A phenylalanine, flanked by a proline and an arginine, was the landmark of this site on the target, a DUF4186 domain-containing protein from Actinomycetes. The starting design was a 66-residue minibinder that faced it with two helices and a trailing loop.

Target sequence: MTSSPDPRSLDQLLDALARQPFRARFHLRGRDRATAGLKGPATLRWHAYDLIAKRLAPAEPYKDGRQTPYRGHPVFVAQHATATCCRSCLQRWHGIPKGRTLTRDEHVYVVDVICHWIAREMAGGAFSGQDPCRADPDHEIS

Starting binder sequence: MSKSEKASEFNVTMEKYHNAAHYITKRILEKLGFSPSEIEEILEVLDDSFLDNIEALMEYLGFSDY

The two are predicted to dock like this:
């Protein structure tokens, strides 16, 4: 039923999330940014898939009540920025019901969202005033 | 409520509280006459400090990861 979102849909969702002050505070900085750069996108995708399988996908993740850390791994930061950090957030922002294990398509979708956010973050970063990837979108043509 | 449900609701509640505190503080700083750029810088400091406080509370309540 649900197909994978196109990149424009993901960009619109991520922009909406970034308008929330809480979600806007999550950026790859320091050690987490360095880890993301060192590992690269293919490795991070596998890490995201494995972490989501263990920590988010089950019908009742972490029965001991533990929550996704705010930092310590690029995937954890991305989960908070994208509202894929817990099943309640996943339901509220992504429409994926809690109370059951994620389907394979839902699992892939969550990983896609996380990896897309990481890619945008590494391309643009949190550096205001220095955004070479967005320095001149019209480049004198406008 | 299960511990997992309490932790989830706590996280959602703290997110909403953070957003509310951000906008209330922004409004106060505007009334005090700070410029938009000054307000942005102050809110970044406040928001980062708020995350640290939420993290400490999650640890205290036993909701944090290992």
């Amino acid at each position: 039923m649900t197909s994978s979102p196109d990149p424009r849909s993901l960009d619109q969702l991520l922009d909406a999330l970034a308008r929330q002050p809480f979600r806007a505070r999550f950026h790859l900085r320091g050690r987490d940014r360095a880890t993301a750069g060192l590992k690269g996108p293919a490795t991070l995708r596998w890490h995201a898939y494995d972490l989501i399988a263990k920590r988010l996908a089950p019908a009742e993740p972490y029965k001991d009540g533990r929550q996704t850390p705010y930092r310590g791994h690029p995937v954890f930061v991305a989960q908070h920025a994208t509202a894929t950090c817990c099943r309640s957030c996943l339901q509220r922002w992504h429409g994926i019901p809690k109370g059951r294990t994620l389907t394979r398509d839902e699992h892939v979708y969550v990983v896609d969202v996380i990896c897309h956010w990481i890619a945008r973050e590494m391309a643009g970063g949190a550096f205001s005033g220095q955004d070479p990837c967005r320095a001149d979108p019209d480049h004198e043509i406008s | 409520m299960s511990k997992s449900e309490k932790a989830s609701e706590f996280n959602v509640t703290m997110e909403k509280y953070h957003n509310a505190a951000h906008y209330i503080t922004k409004r106060i700083l505007e009334k005090l006459g700070f410029s938009p750029s000054e307000i942005e810088e102050i809110l970044e400091v406040l928001d980062d400090s708020f995350l640290d406080n939420i993290e400490a509370l999650m640890e205290y309540l036993g909701f944090s990861d290992y």

All structures and binding effects described here were computed, not measured. Each variant was built on the current lead, initially the starting design, and compared with it.

## Variant 1: N11I

Asn11, in the binder's first helix, only grazed the target's Gln67 and Tyr70. With N11I, the design was expected to be a much weaker binder. No reliable pose emerged, suggesting that the small polar amide mattered more than its faint contacts implied.

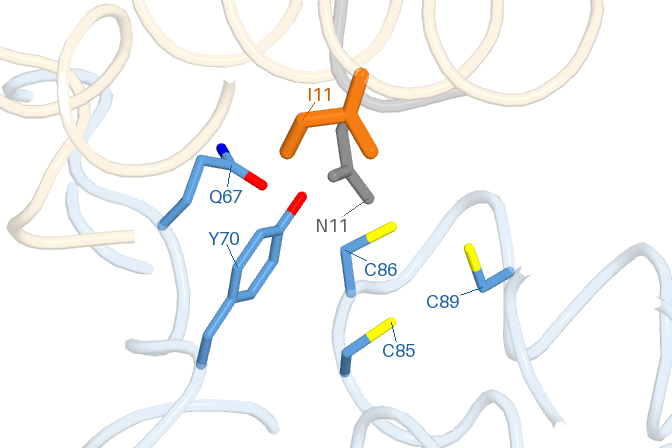
N11I near target Gln67 and Tyr70, with the old side chain gray, the new one orange and target residues blue. The close-ups each come from a single predicted structure, whose polar contacts are dashed; only those that persist from model to model count as bonds in the text.

## Variant 2: Y23R and L51E

The binder's Tyr23 rested on target Pro21, while Leu51, in the second helix, nestled against target Phe22, Phe26 and Tyr70. The pair of mutations was predicted to impair binding severely, and the binder's placement became uncertain. A carboxylate would plausibly be unwelcome among those aromatic rings, although Y23R may also have contributed.

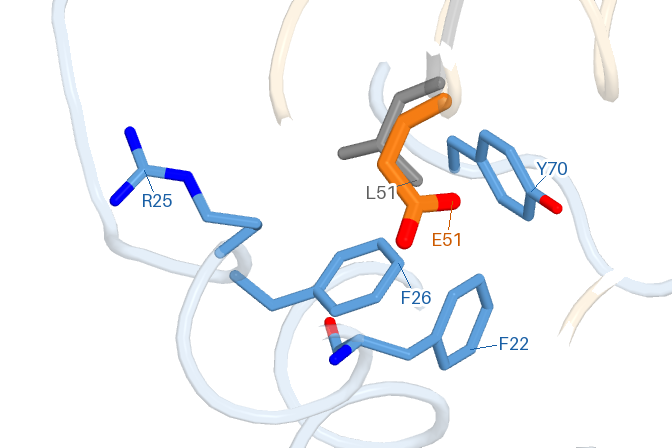
L51E with target Phe22, Phe26 and Tyr70.

## Variant 3: S8F and Y66K

Binder Ser8 lay at the fringe of target Gln67, Cys86 and Ser88, and the binder's terminal Tyr66 brushed target Arg66. This variant underperformed badly in silico, with no dependable pose. Crowding by the phenyl ring or repulsion between lysine and arginine could have been responsible.

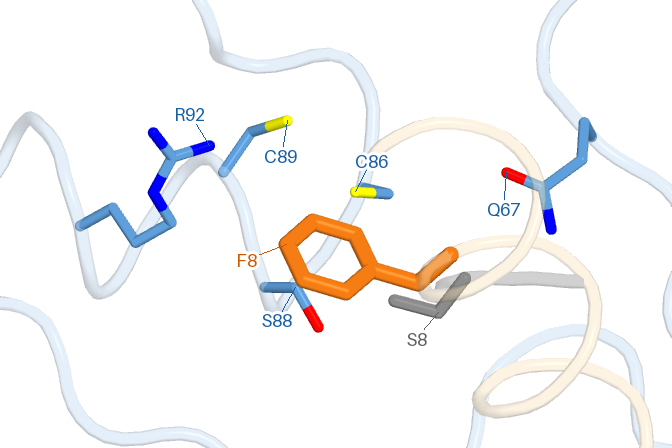
S8F with target Gln67, Cys86 and Ser88.

## Variant 4: N11V and M58V

Both mutations fell near the target's Gln67 and Tyr70, which binder Asn11 skimmed and binder Met58 leaned against. Together they were expected to hurt greatly, and the complex could not be modelled with confidence. Valine removed the amide at one position and shortened the reach at the other, but the effects were not separated.

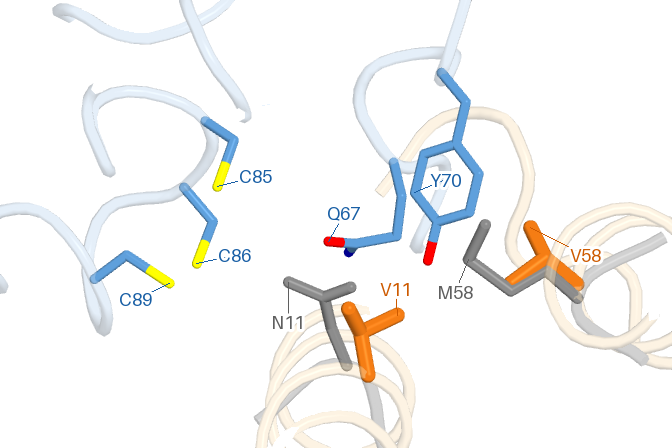
N11V and M58V around target Gln67 and Tyr70.

## Variant 5: K16R and E55P

Binder Lys16 sat near the similarly charged target Arg92. Binder Glu55 lay against target Tyr70 and formed a salt bridge with Arg71. A far weaker binder was predicted, without a trustworthy pose. Proline was the likelier cause, since it removes the acid and tends to disrupt helices, whereas arginine preserves lysine's charge.

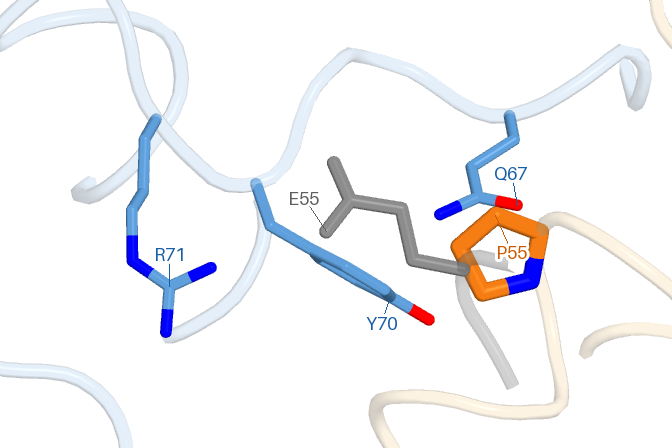
E55P with target Tyr70 and Arg71.

## Variant 6: H18K

His18, in the binder's first helix, touched the target's Phe22. H18K was predicted to impair binding sharply. The model found no convincing arrangement, perhaps because a flat ring had given way to a flexible cation near target Arg23 and Arg25.

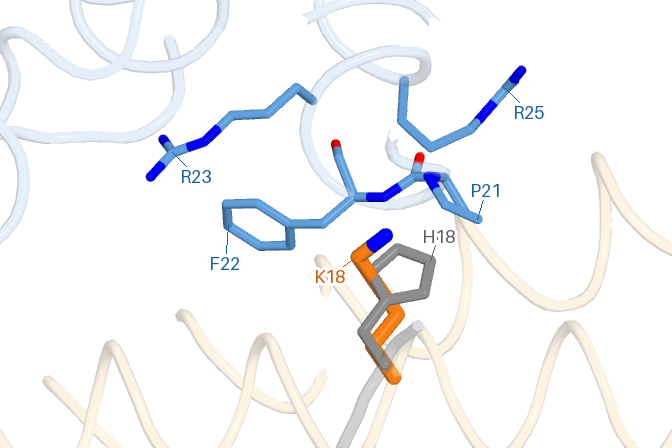
H18K with target Phe22, Arg23 and Arg25.

## Variant 7: N11W

This mutation put tryptophan in place of binder Asn11, at the edge of target Gln67 and Tyr70. In silico, the variant fell far short of the current lead and had no settled pose. Large and small hydrophobic replacements had now fared alike, which pointed to a preference for asparagine's polar group.

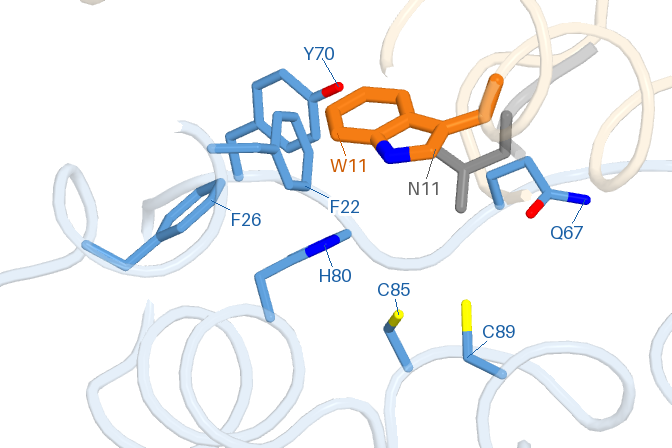
N11W with target Phe22, Gln67 and Tyr70.

## Variant 8: E15K and E44K

Binder Glu15 contacted target Phe22 and formed salt bridges with Arg23 and Arg92, while binder Glu44 only just reached target Arg25. The double charge reversal was expected to hurt badly. No credible pose remained, consistent with repulsion from an arginine-rich surface.

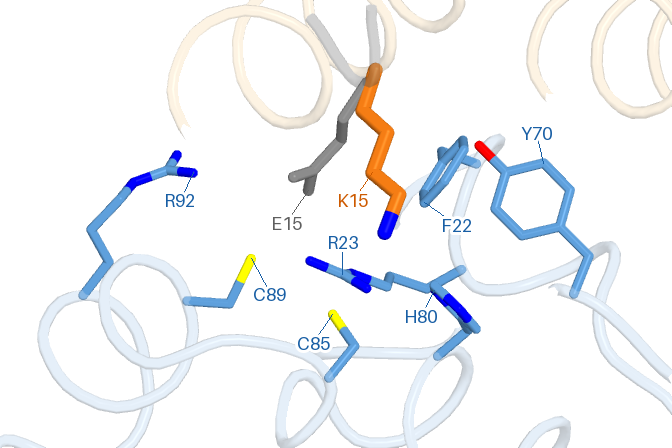
E15K with target Phe22, Arg23 and Arg92.

## Variant 9: A7S and I39V

Ala7, in the binder's first helix, sat against Gly65 and Gln67 of a target loop. Ile39, in the second helix, had no persistent target contact. The variant outperformed the starting design by a wide margin in silico and became the current lead.

Ser7 hydrogen-bonded to the backbone of target Gly65, and to Gln67 through both its own backbone and its side chain. Binder Ser4 and Asn11 settled against target Pro61 and Gln67, respectively, although binder Lys3 approached the like charge of target Arg66. The small hydroxyl probably anchored the helix to the loop, but an indirect contribution from Val39, still out of contact, could not be excluded.

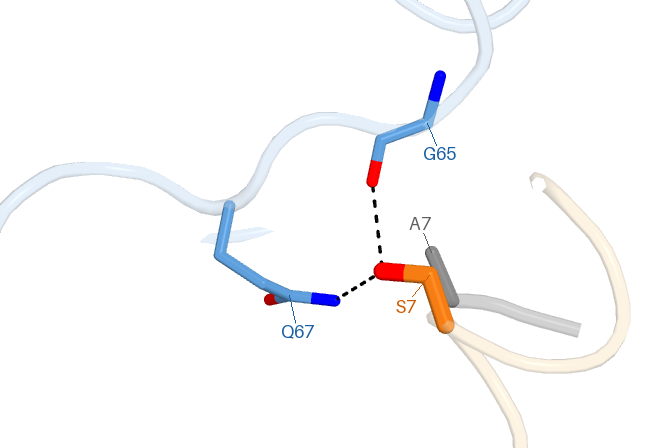
A7S with target Gly65 and Gln67.

## Variant 10: E15K and Y23Q

Binder Glu15 still lay against target Phe22 and bridged Arg23 and Arg92. Binder Tyr23 covered target Pro21 and now hydrogen-bonded to the backbone of Arg19. The resulting design was expected to be a much weaker binder, and its pose was unresolved. Charge reversal at position 15 was again suspect, though losing the tyrosine ring could also have mattered.

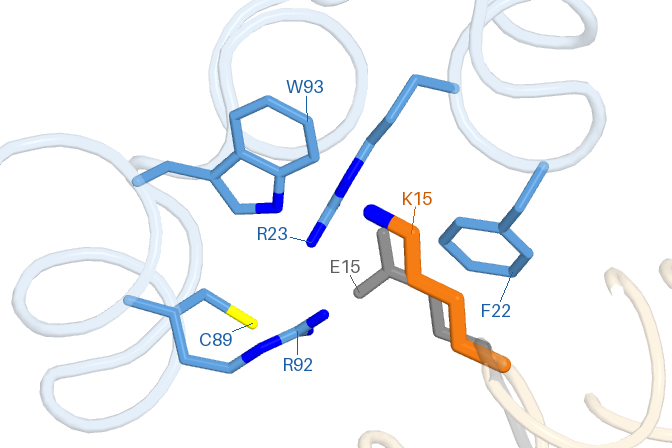
E15K with target Arg23, Arg92 and Trp93.

## Variant 11: E15W and E55Y

Aromatics replaced two binder acids: Glu15, paired with target Arg23 and Arg92, and Glu55, paired with target Arg71. The predicted impairment of binding was severe, leaving no reliable pose. The rings apparently could not make up for the salt bridges, even with target Phe22 and Tyr70 close by.

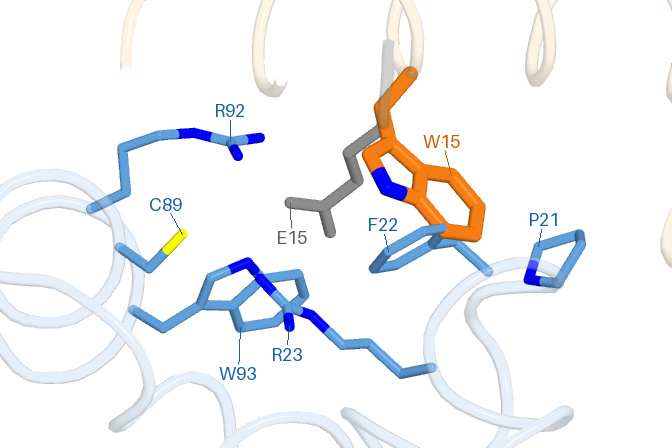
E15W with target Phe22, Arg23 and Arg92.

## Variant 12: N11D

In the current lead, binder Asn11 pressed against target Gln67. The N11D variant underperformed in silico and was set aside.

Asp11 touched target Cys85 instead. Binder Glu9 gained a hydrogen bond to target Ser88 and a salt bridge with Lys98, but binder Ser4 lost target Pro61 and binder Leu51 lost target Phe22. Similar size and polarity were seemingly not enough: the position appeared to prefer the neutral amide, which can also donate hydrogen bonds.

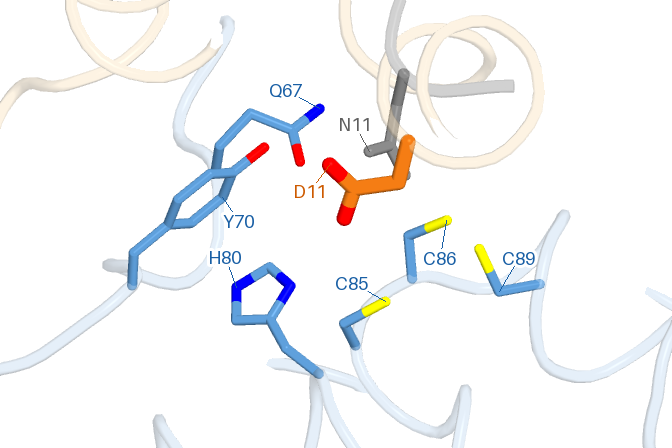
N11D with target Gln67, Tyr70 and Cys85.

## Variant 13: H18F

Binder His18 by now touched both Pro21 and Phe22 of the target. H18F was predicted to improve binding, and this variant took over as the current lead.

Phe18 kept those contacts and also reached target Arg25, while binder Ser7 tucked against target Gly65. A larger, uncharged ring probably suited the nonpolar patch and the arginine beside it, which would also explain the result with lysine.

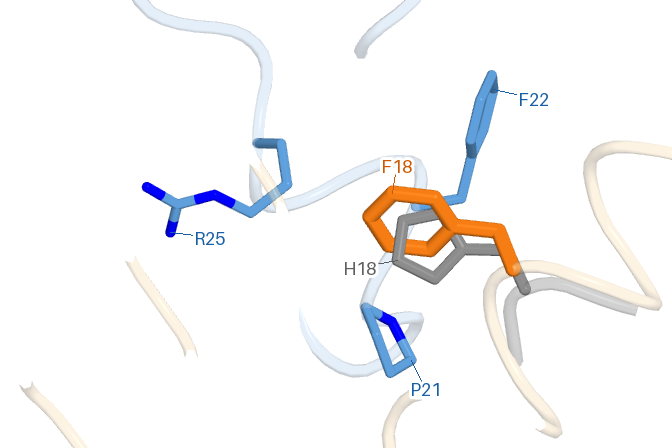
H18F with target Pro21, Phe22 and Arg25.

## Variant 14: F18E and D47E

Binder Phe18 lay across target Pro21, Phe22 and Arg25, and binder Asp47 also rested on Arg25. These mutations were expected to hurt substantially.

The binder adopted a different pose, with salt bridges from Glu18 to target Arg25 and from Glu47 to target Arg71. The new ion pairs seemingly did not compensate for the lost aromatic packing, though neither mutation was tested alone.

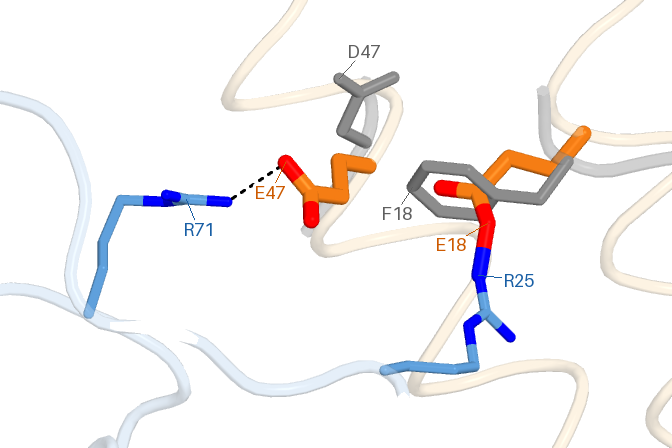
F18E and D47E with target Arg25 and Arg71.

## Variant 15: K16Q and M58K

Binder Lys16 neighbored target Arg92, and binder Met58 lay against target Gln67 and Tyr70. The variant heavily underperformed the current lead in silico, with no well-defined pose. Because K16Q should have eased charge repulsion, placing a charge at the formerly nonpolar position 58 was the more plausible cause.

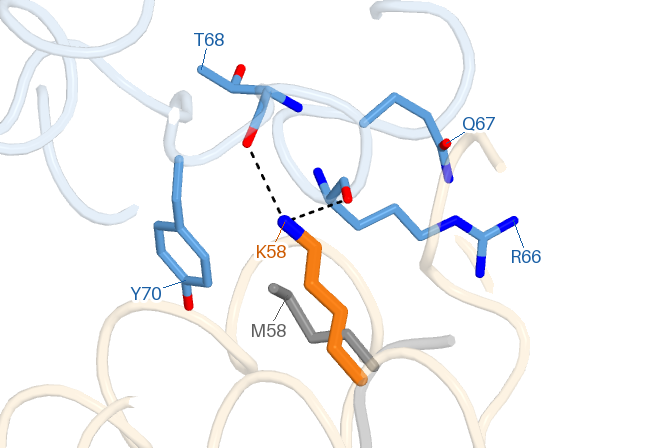
M58K with target Arg66, Gln67 and Tyr70.

## Variant 16: I24R and M58I

Ile24, in the binder's first helix, made no lasting target contact, whereas binder Met58 met target Gln67 and Tyr70. This design was expected to be a stronger binder and became the current lead.

Ile58 retained both contacts, binder Phe63 gained packing against target Gln67, and binder Arg24 stayed clear of the target. A less flexible hydrophobic side chain may have fitted position 58 better, but the two mutations were not separated.

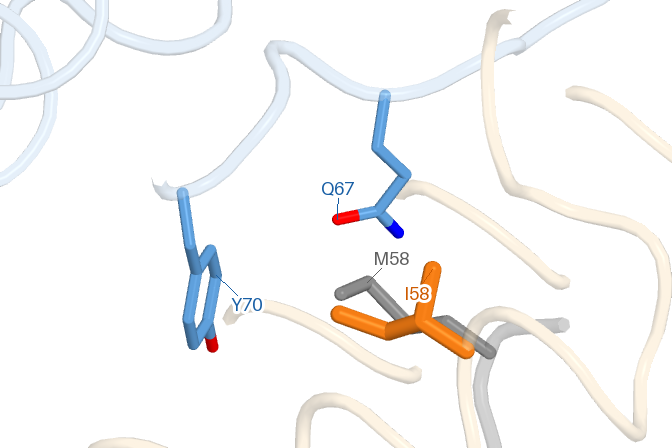
M58I with target Gln67 and Tyr70.

## The final design

Variant 16 was the best overall, carrying A7S, H18F, I24R, I39V and M58I. It far outperformed the starting design in silico, and its interface was predicted with confidence.

Final binder sequence: MSKSEKSSEFNVTMEKYFNAAHYRTKRILEKLGFSPSEVEEILEVLDDSFLDNIEALIEYLGFSDY

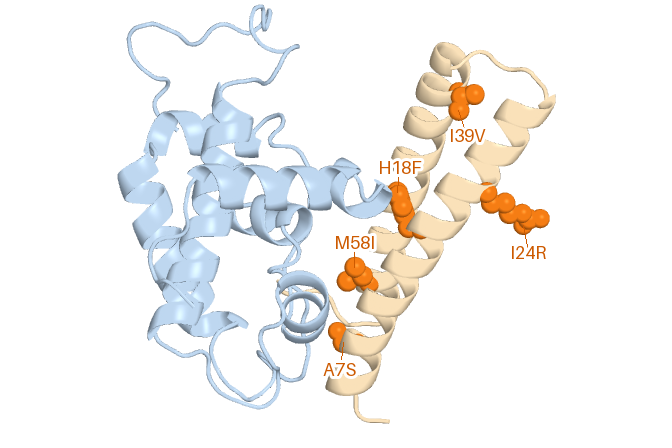
The final complex, with the target pale blue, the binder pale orange and side chains that differ from the start as orange spheres.

## What the predictions favored

The predictions favored nonpolar cover for the target's Pro21, Phe22, Phe26 and Tyr70, supplied by binder Phe18, Tyr23, Leu51 and Ile58. Around that patch they favored acids facing arginines: binder Glu15 at target Arg23 and Arg92, binder Glu44 and Asp48 at target Arg25, binder Glu55 at target Arg71, and binder Asp65 at target Arg55.

Neutral hydrogen-bonding groups completed the modelled interface. Binder Ser7, Asn11 and the Phe63 backbone held target Gln67, while binder Asn19 engaged target Gln20 and the Phe22 backbone.

The changes to avoid were charges at binder positions 18, 51 and 58, loss of the acids at 15 and 55, bulk at 8, and hydrophobic or acidic substitutes for Asn11. The evidence was firmest at positions 11 and 18, where mutations were tested singly; the rest was inferred from paired mutations and modelled contacts.